Designing a minibinder for a DUF934 domain-containing protein

A helix-borne tyrosine, with a ring for nonpolar contact and a hydroxyl for hydrogen bonding, is the landmark of this site on the target, a DUF934 domain-containing protein from Pseudomonadota.

Target sequence: MQLVKGNRRIQDHWVRLDGEAQIPDVGDIIVPITRWPADRSMLLARKGGVGVVIEGGDSLEAIREDLEQITLVVLDFPSFADGRNYSNARLLRERHRYTGELRAVGEVLRDQLFYLARCGIDAYEVRDDCDIDDFLLGLNDFSQVYQATGDDRTPIYRLRARAS

Starting minibinder, 81 residues: DEEIEEIIKYAEEIIYDFERLFFSTVKERKKEKKKLKKKKKKKKKKTKKIEKKIKKLKEKMIILMEIMDLIMKIIYKLIDN

Structure prediction before any mutation:
């Protein structure tokens, strides 16, 4: 898998733990959100970075009050047509004002990239056989139409960030 | 306020429905683009109908995004209150 952020490929140093793995003292780790209630105190006490992976059916409530201490949120898209994590991305950015990395994984396709970005997602995990330059063309699929109409299609989270 | 939270929840469910329609439209447009690619190998004239449909589907996707953006603006106005 390749990681794309800031219109380029970057190195991914995060380690995803399964639901039973012992939590290491060091290193940047990602845990399932379902594990957060039981491990909260330990995770927040770590020196290393803490990330949370959310599947579409999961509620954000378990991490809501800890978001300032969570540097990565991973949204898993089992299908590009599953809207639940698009909604979670919007909630994180606009309602909860999350400023950390918001990463899409799973079925992440070029044709959805523009919409993923509009929801506030800023990092993308893609297959190793994916042409990154071709994938990133998806960000521009609709920009010409918006510019031609003169419409301001700034995502709401950018508007709120500018006001604060 | 519990009433405002219920309105927000309902609005988010509406966005989910529009997202489903948006991505269904993406899938249909992708299918039509594949048809166009095949027909360009043969010869033209038969491609105008497909090109028109691809354009219409893009316009539908834009309208769906505009609707969702408007609903999101309403939701955030309610949250800010």

That tyrosine is the target's Tyr115. Each variant below carries one new binder mutation and is compared with the running best, initially the starting design. All structures and binding changes here are computed predictions, not experimental observations.

1. What consequence does K73M, in the binder's second helix, have for binding? Prediction: Binding becomes weaker. Methionine removes a positive charge, but neither this variant nor the starting design can be placed reliably on the target, so contacts cannot explain the loss.

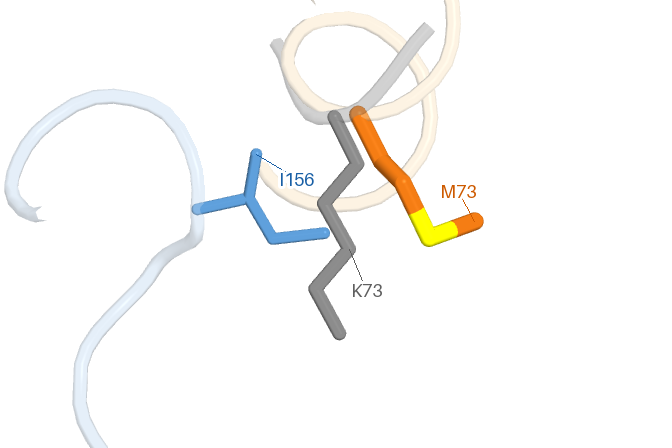
K73M near target Ile156, with the old binder laid onto the new pose, the old side chain gray, the new one orange and the target residue blue. Throughout, dashed lines are the polar contacts of just the one model drawn; the text counts only contacts that most of the models share.

2. What happens to binding in the I8E variant? Prediction: It likely stays put. A nonpolar side chain in the binder's first helix becomes acidic, and the binder's placement remains uncertain. The mutation is not kept.

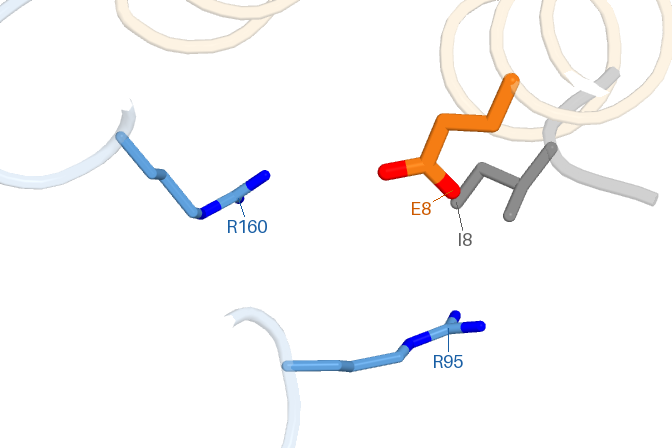
I8E with target Arg95 and Arg160.

3. Should the R20Q variant be considered a downgrade from the running best? Prediction: No, essentially a lateral move. Glutamine leaves this first-helix position polar but uncharged. No dependable docking emerges, and the starting design stays.

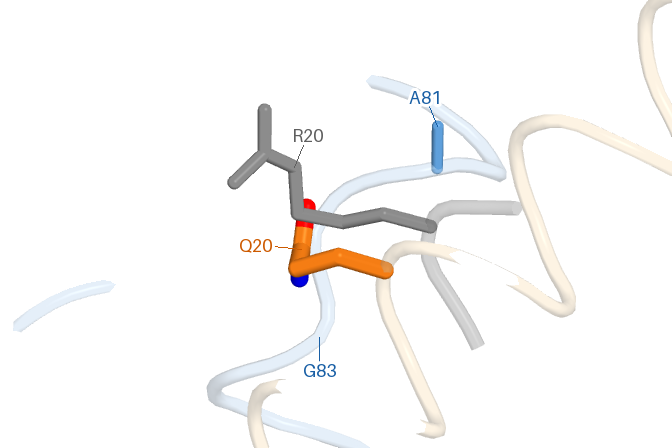
R20Q with target Ala81 and Gly83.

4. Is M61L expected to enhance or reduce affinity? Prediction: It is expected to do neither. One nonpolar side chain replaces another in the second helix, with the bound arrangement still unresolved. The binder keeps Met61.

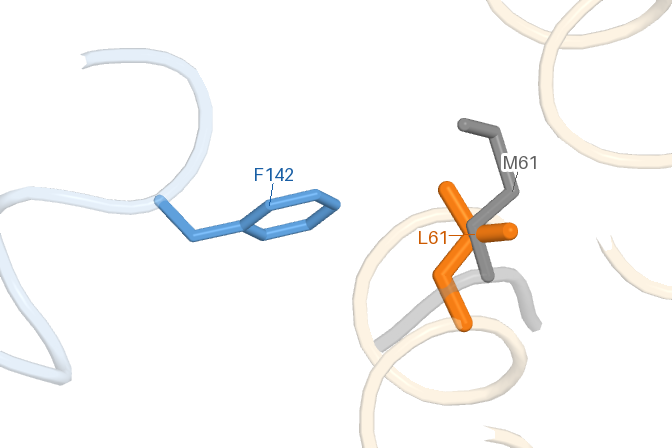
M61L with target Phe142.

5. Suppose K73L were introduced into the binder. What would happen to its binding? Prediction: Probably little change at all. Leucine removes the same charge that methionine does, so charge loss alone seems not to explain the K73M result. There are no trustworthy contacts to consult, and binder Lys73 stays.

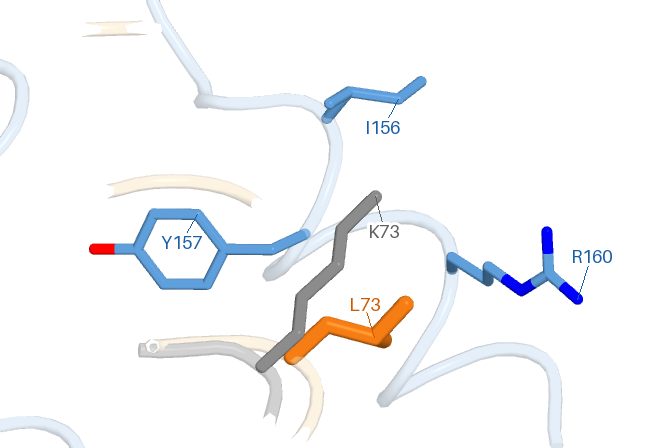
K73L with target Ile156, Tyr157 and Arg160.

6. What consequence does K27V have for binding? Prediction: Binding becomes weaker. A long, positive side chain in the first helix gives way to a short, branched one. With the docking still uncertain, the cause is unclear, and the starting design remains the running best.

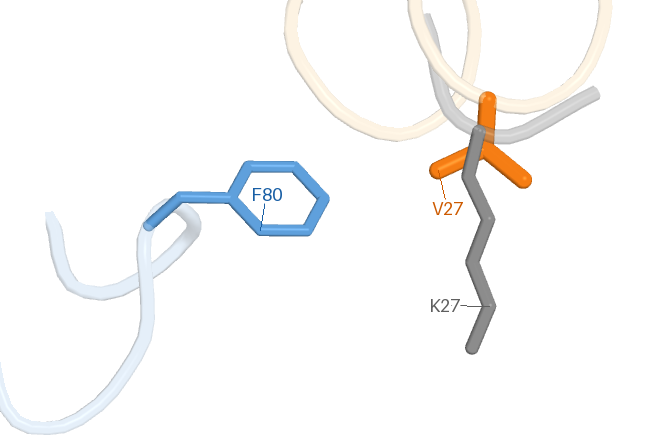
K27V with target Phe80.

7. What happens to binding in the F23M variant? Prediction: It likely goes up, by a large margin. The binder now takes a well-defined position, with Met23 of its first helix resting against target Ala81, Tyr86 and Gln112. A flexible methionine may fit this junction of loop and helices better than a rigid ring does. F23M is carried forward.

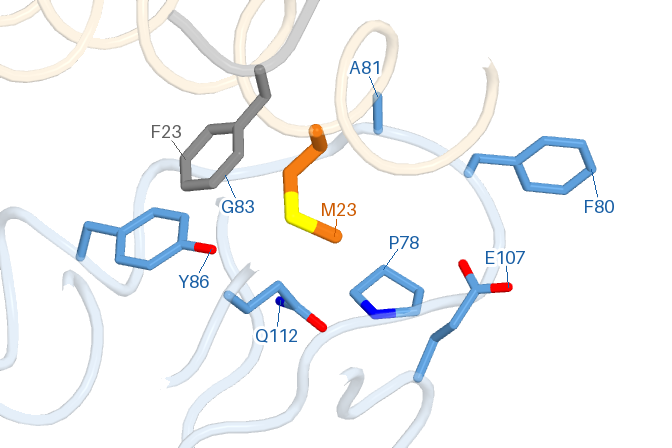
F23M amid target residues including Ala81, Tyr86 and Gln112.

8. Should the F22M variant be considered a downgrade from the running best? Prediction: Yes, a downgrade. In the binder's first helix, Phe22 lies against target Tyr86 and Tyr115, whereas methionine keeps only Tyr115. The binder shifts: its Glu19 gains a salt bridge to target Arg90 and its Met23 reaches Tyr115, but its Glu19, Arg20 and Val26 lose contact with target Gly83, Ala81 and Leu109, respectively. The ring probably steadies the binder by spanning the tyrosines, and Phe22 stays.

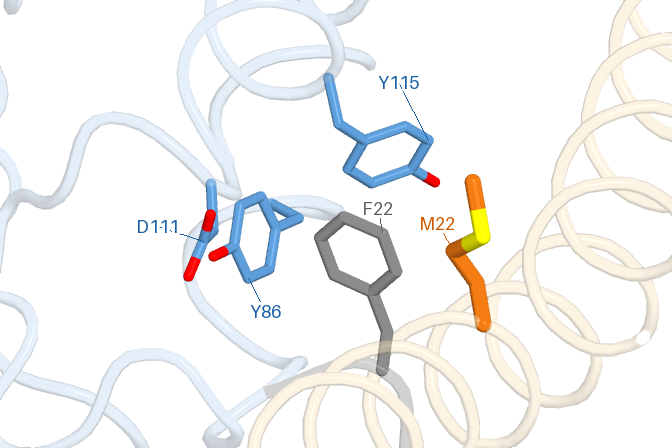
F22M with target Tyr86, Asp111 and Tyr115.

9. Is Y76L expected to enhance or reduce affinity? Prediction: It is expected to enhance it greatly. Tyr76, in the binder's second helix, hydrogen-bonds to target Glu94 and the Arg90 backbone, and presses against Glu94 and Arg95. Leucine retains only the packing with Glu94. Lost contacts do not explain a gain, though leucine's smaller size or greater helix preference might. Y76L joins the running best.

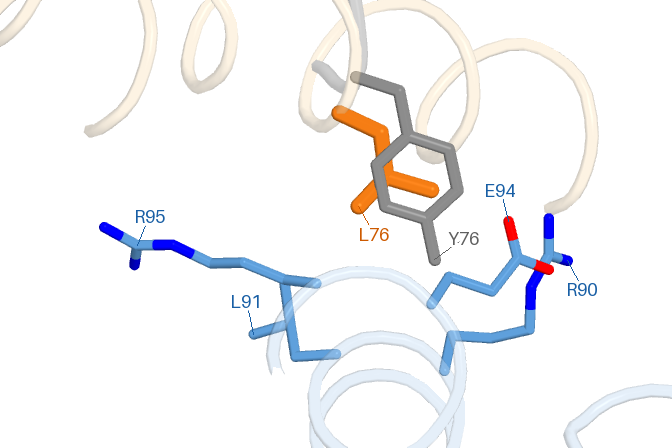
Y76L with target Arg90, Leu91, Glu94 and Arg95.

10. Suppose M72V were introduced. What would happen to binding? Prediction: It would probably weaken sharply. From the binder's second helix, Met72 reaches target Ser87 and Arg90, while valine reaches only Arg90. Binder Met23 also loses target Ala81, and new contacts from binder Ile15 and Glu19 to target Ser87 and Arg84 do not compensate. Valine is plausibly too short, and its branching suits helices poorly. Met72 stays.

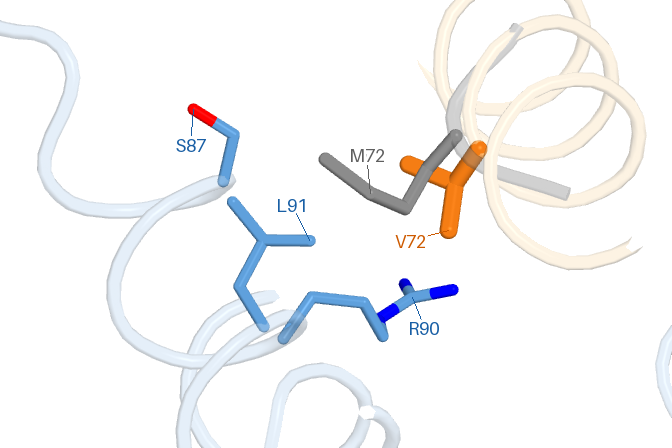
M72V with target Ser87, Arg90 and Leu91.

11. What consequence does I79L have for binding? Prediction: Binding becomes stronger. Near the end of the binder's second helix, either side chain leans on target Arg95, so the local contact does not explain the gain. Leucine may suit the helix better, and it may help that binder Arg20 no longer sits close to the like-charged target Arg84. I79L is carried forward.

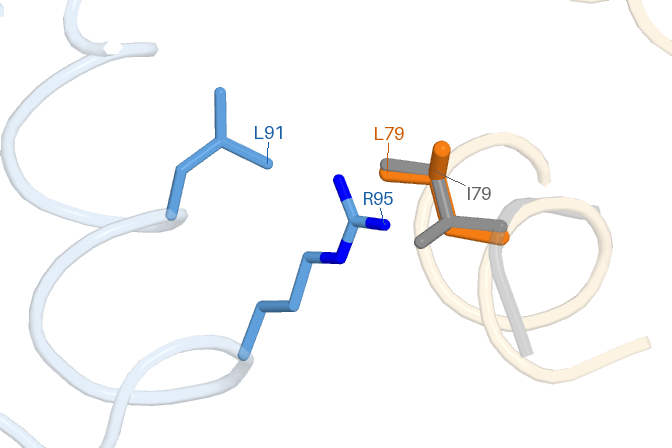
I79L with target Leu91 and Arg95.

12. What happens to binding in the M68D variant? Prediction: It likely goes down. Met68, in the binder's second helix, sits against target Tyr115. Aspartate keeps that contact and adds a hydrogen bond, while binder Asp69 loses its packing with target Arg118. Partly burying a charge next to another acid may cost more than the new bond returns. Met68 is retained.

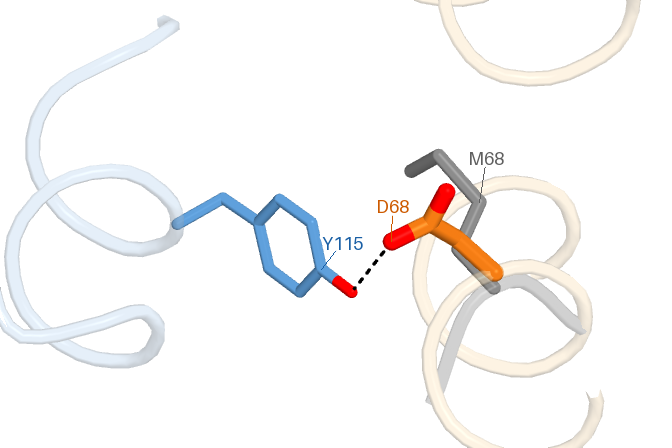
M68D with target Tyr115.

13. Should the K27Y variant be considered a downgrade from the running best? Prediction: Yes, a severe one. Binder Lys27 forms a salt bridge with target Glu107 and hydrogen-bonds to the loop backbone at Pro78 and Ser79. Tyrosine trades all of this for contact with target Phe80, and binder Lys33 ends up near the like-charged target Arg110. Since valine also does worse here, lysine's long reach and positive tip probably matter. Lys27 stays.

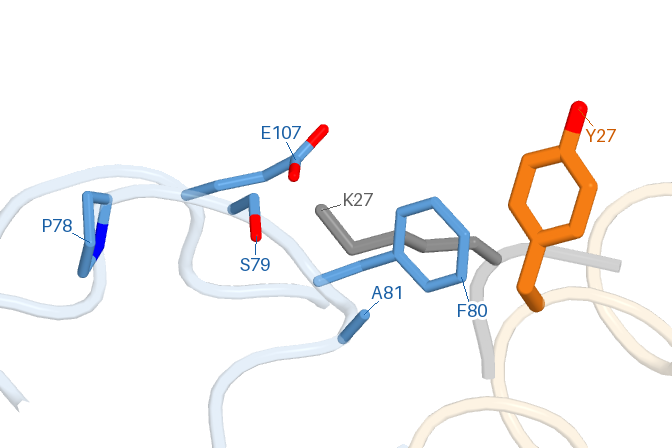
K27Y with target Pro78, Ser79, Phe80, Ala81 and Glu107.

14. Is I62L expected to enhance or reduce affinity? Prediction: Neither is expected. At this second-helix position, both isomers nestle against target Phe142 and Val145, suggesting that this nonpolar patch accepts either shape. The running best keeps Ile62.

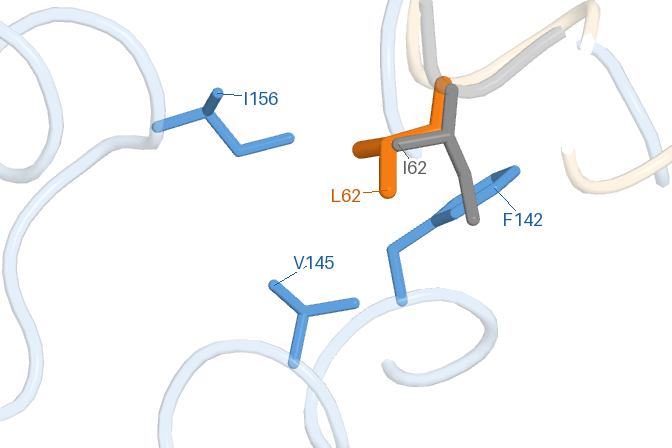
I62L with target Phe142, Val145 and Ile156.

15. Suppose K33R were introduced. What would happen to binding? Prediction: Probably little change at all. Lysine and arginine each form a salt bridge from the binder's first helix to target Asp111, so either positive group seems to serve. The mutation is not kept.

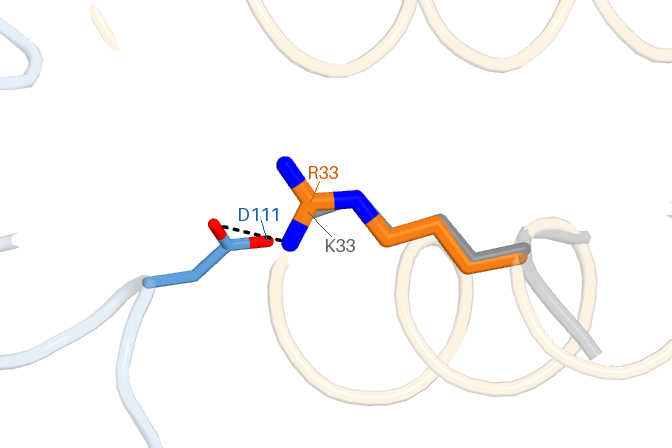
K33R with target Asp111.

16. What consequence does V26S have for binding? Prediction: Essentially none. Val26, in the binder's first helix, touches target Leu109, Asp111 and Gln112, whereas serine hydrogen-bonds to Gln112. Among other adjustments, binder Met23 and Lys27 gain packing with target Phe77 and Glu107, respectively. Gains and losses may roughly cancel, and Val26 stays.

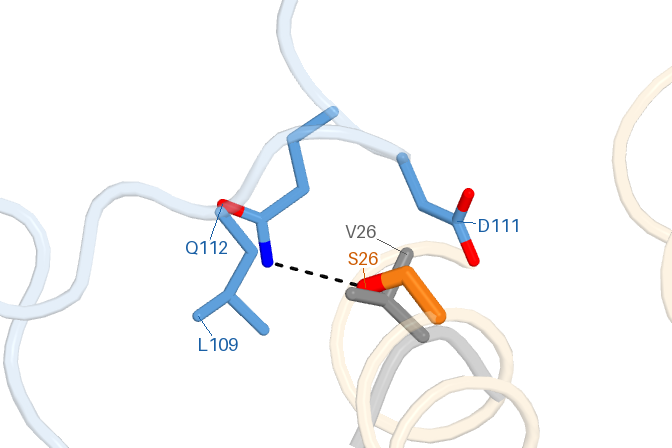
V26S with target Leu109, Asp111 and Gln112.

17. What happens to binding in the R20T variant? Prediction: It likely stays put. Binder Arg20 rests on target Ala81, which the shorter threonine only grazes. Together with R20Q, this suggests that the arginine contributes little overall. The running best is unchanged.

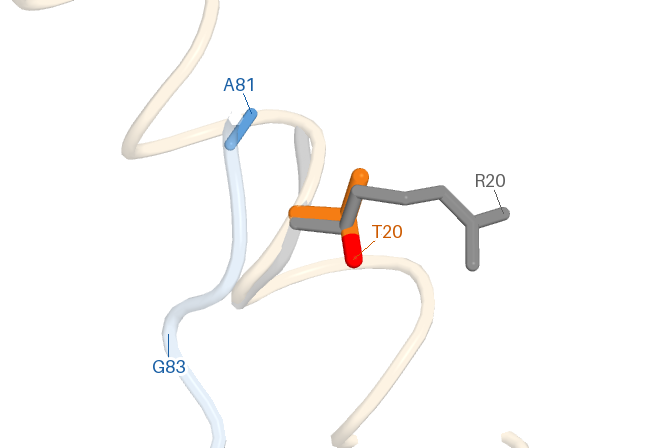
R20T with target Ala81 and Gly83.

18. Should the M61Q variant be considered a downgrade from the running best? Prediction: Yes, a downgrade. Binder Met61 lies against target Asp111 and Phe142. Glutamine keeps the Phe142 contact but meets Asp111 through a hydrogen bond to its backbone, and binder Arg20 loses target Ala81. The position probably prefers a nonpolar side chain, which fits the neutral M61L result, although that variant's docking is uncertain. Met61 stays.

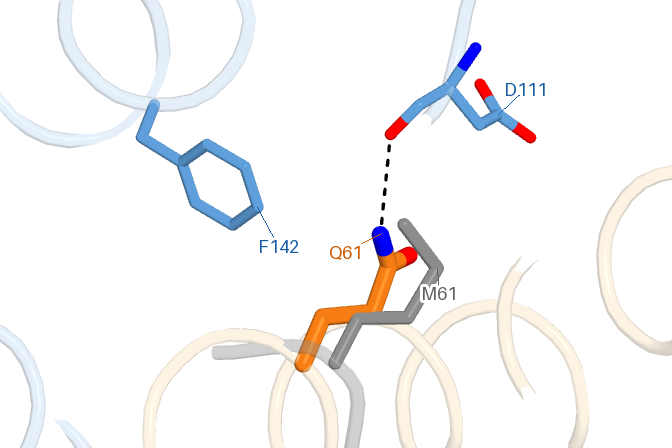
M61Q with target Asp111 and Phe142.

The overall best design is variant 11, which combines F23M, Y76L and I79L. It is predicted to bind far better than the starting design, and its interface is modelled with confidence.

Final sequence: DEEIEEIIKYAEEIIYDFERLFMSTVKERKKEKKKLKKKKKKKKKKTKKIEKKIKKLKEKMIILMEIMDLIMKIILKLLDN

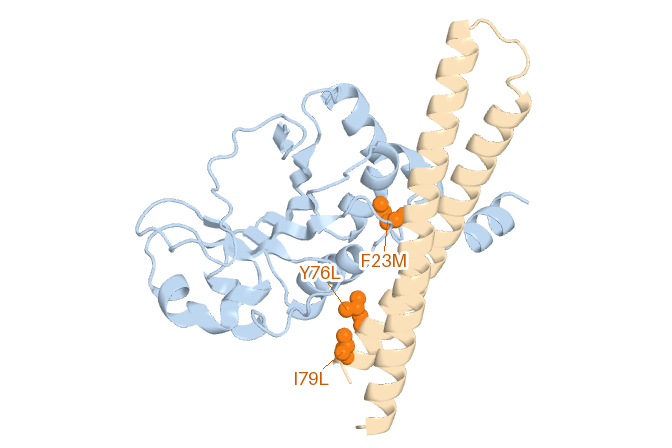
The final complex, with the target pale blue, the binder pale orange and the side chains changed by F23M, Y76L and I79L as orange spheres.

What does this target want from a binder? On the binder's first helix, the predictions favor an aromatic ring at position 22 across target Tyr86 and Tyr115, a flexible methionine at 23 against Ala81, Tyr86 and Gln112, and lysine at 27 to reach Glu107 and the nearby loop backbone. In the model, binder Glu19 also hydrogen-bonds to target Ser87, and positive side chains at 29 and 33 pair with target Asp111.

On the second helix, the predictions favor a mostly nonpolar face. Methionines at 61, 68 and 72 meet target Phe142, Tyr115 and the Ser87 and Arg90 surface, respectively, while leucines at 76 and 79 lie along target Glu94 and Arg95. Isoleucine or leucine serves at 62. Binder Met65 covers target Phe114, Tyr115 and Phe142, and binder Asp69 forms salt bridges with target Arg90 and Arg118, though no variant tests these two positions.

Binder positions 20 and 26 appear tolerant of the polar replacements tried. The predictions disfavor removing the ring at 22 or the lysine at 27, restoring the aromatic residues at 23 and 76, shortening 72 to valine, and giving up a nonpolar side chain at 61 or 68 for a polar one, even when it adds a hydrogen bond.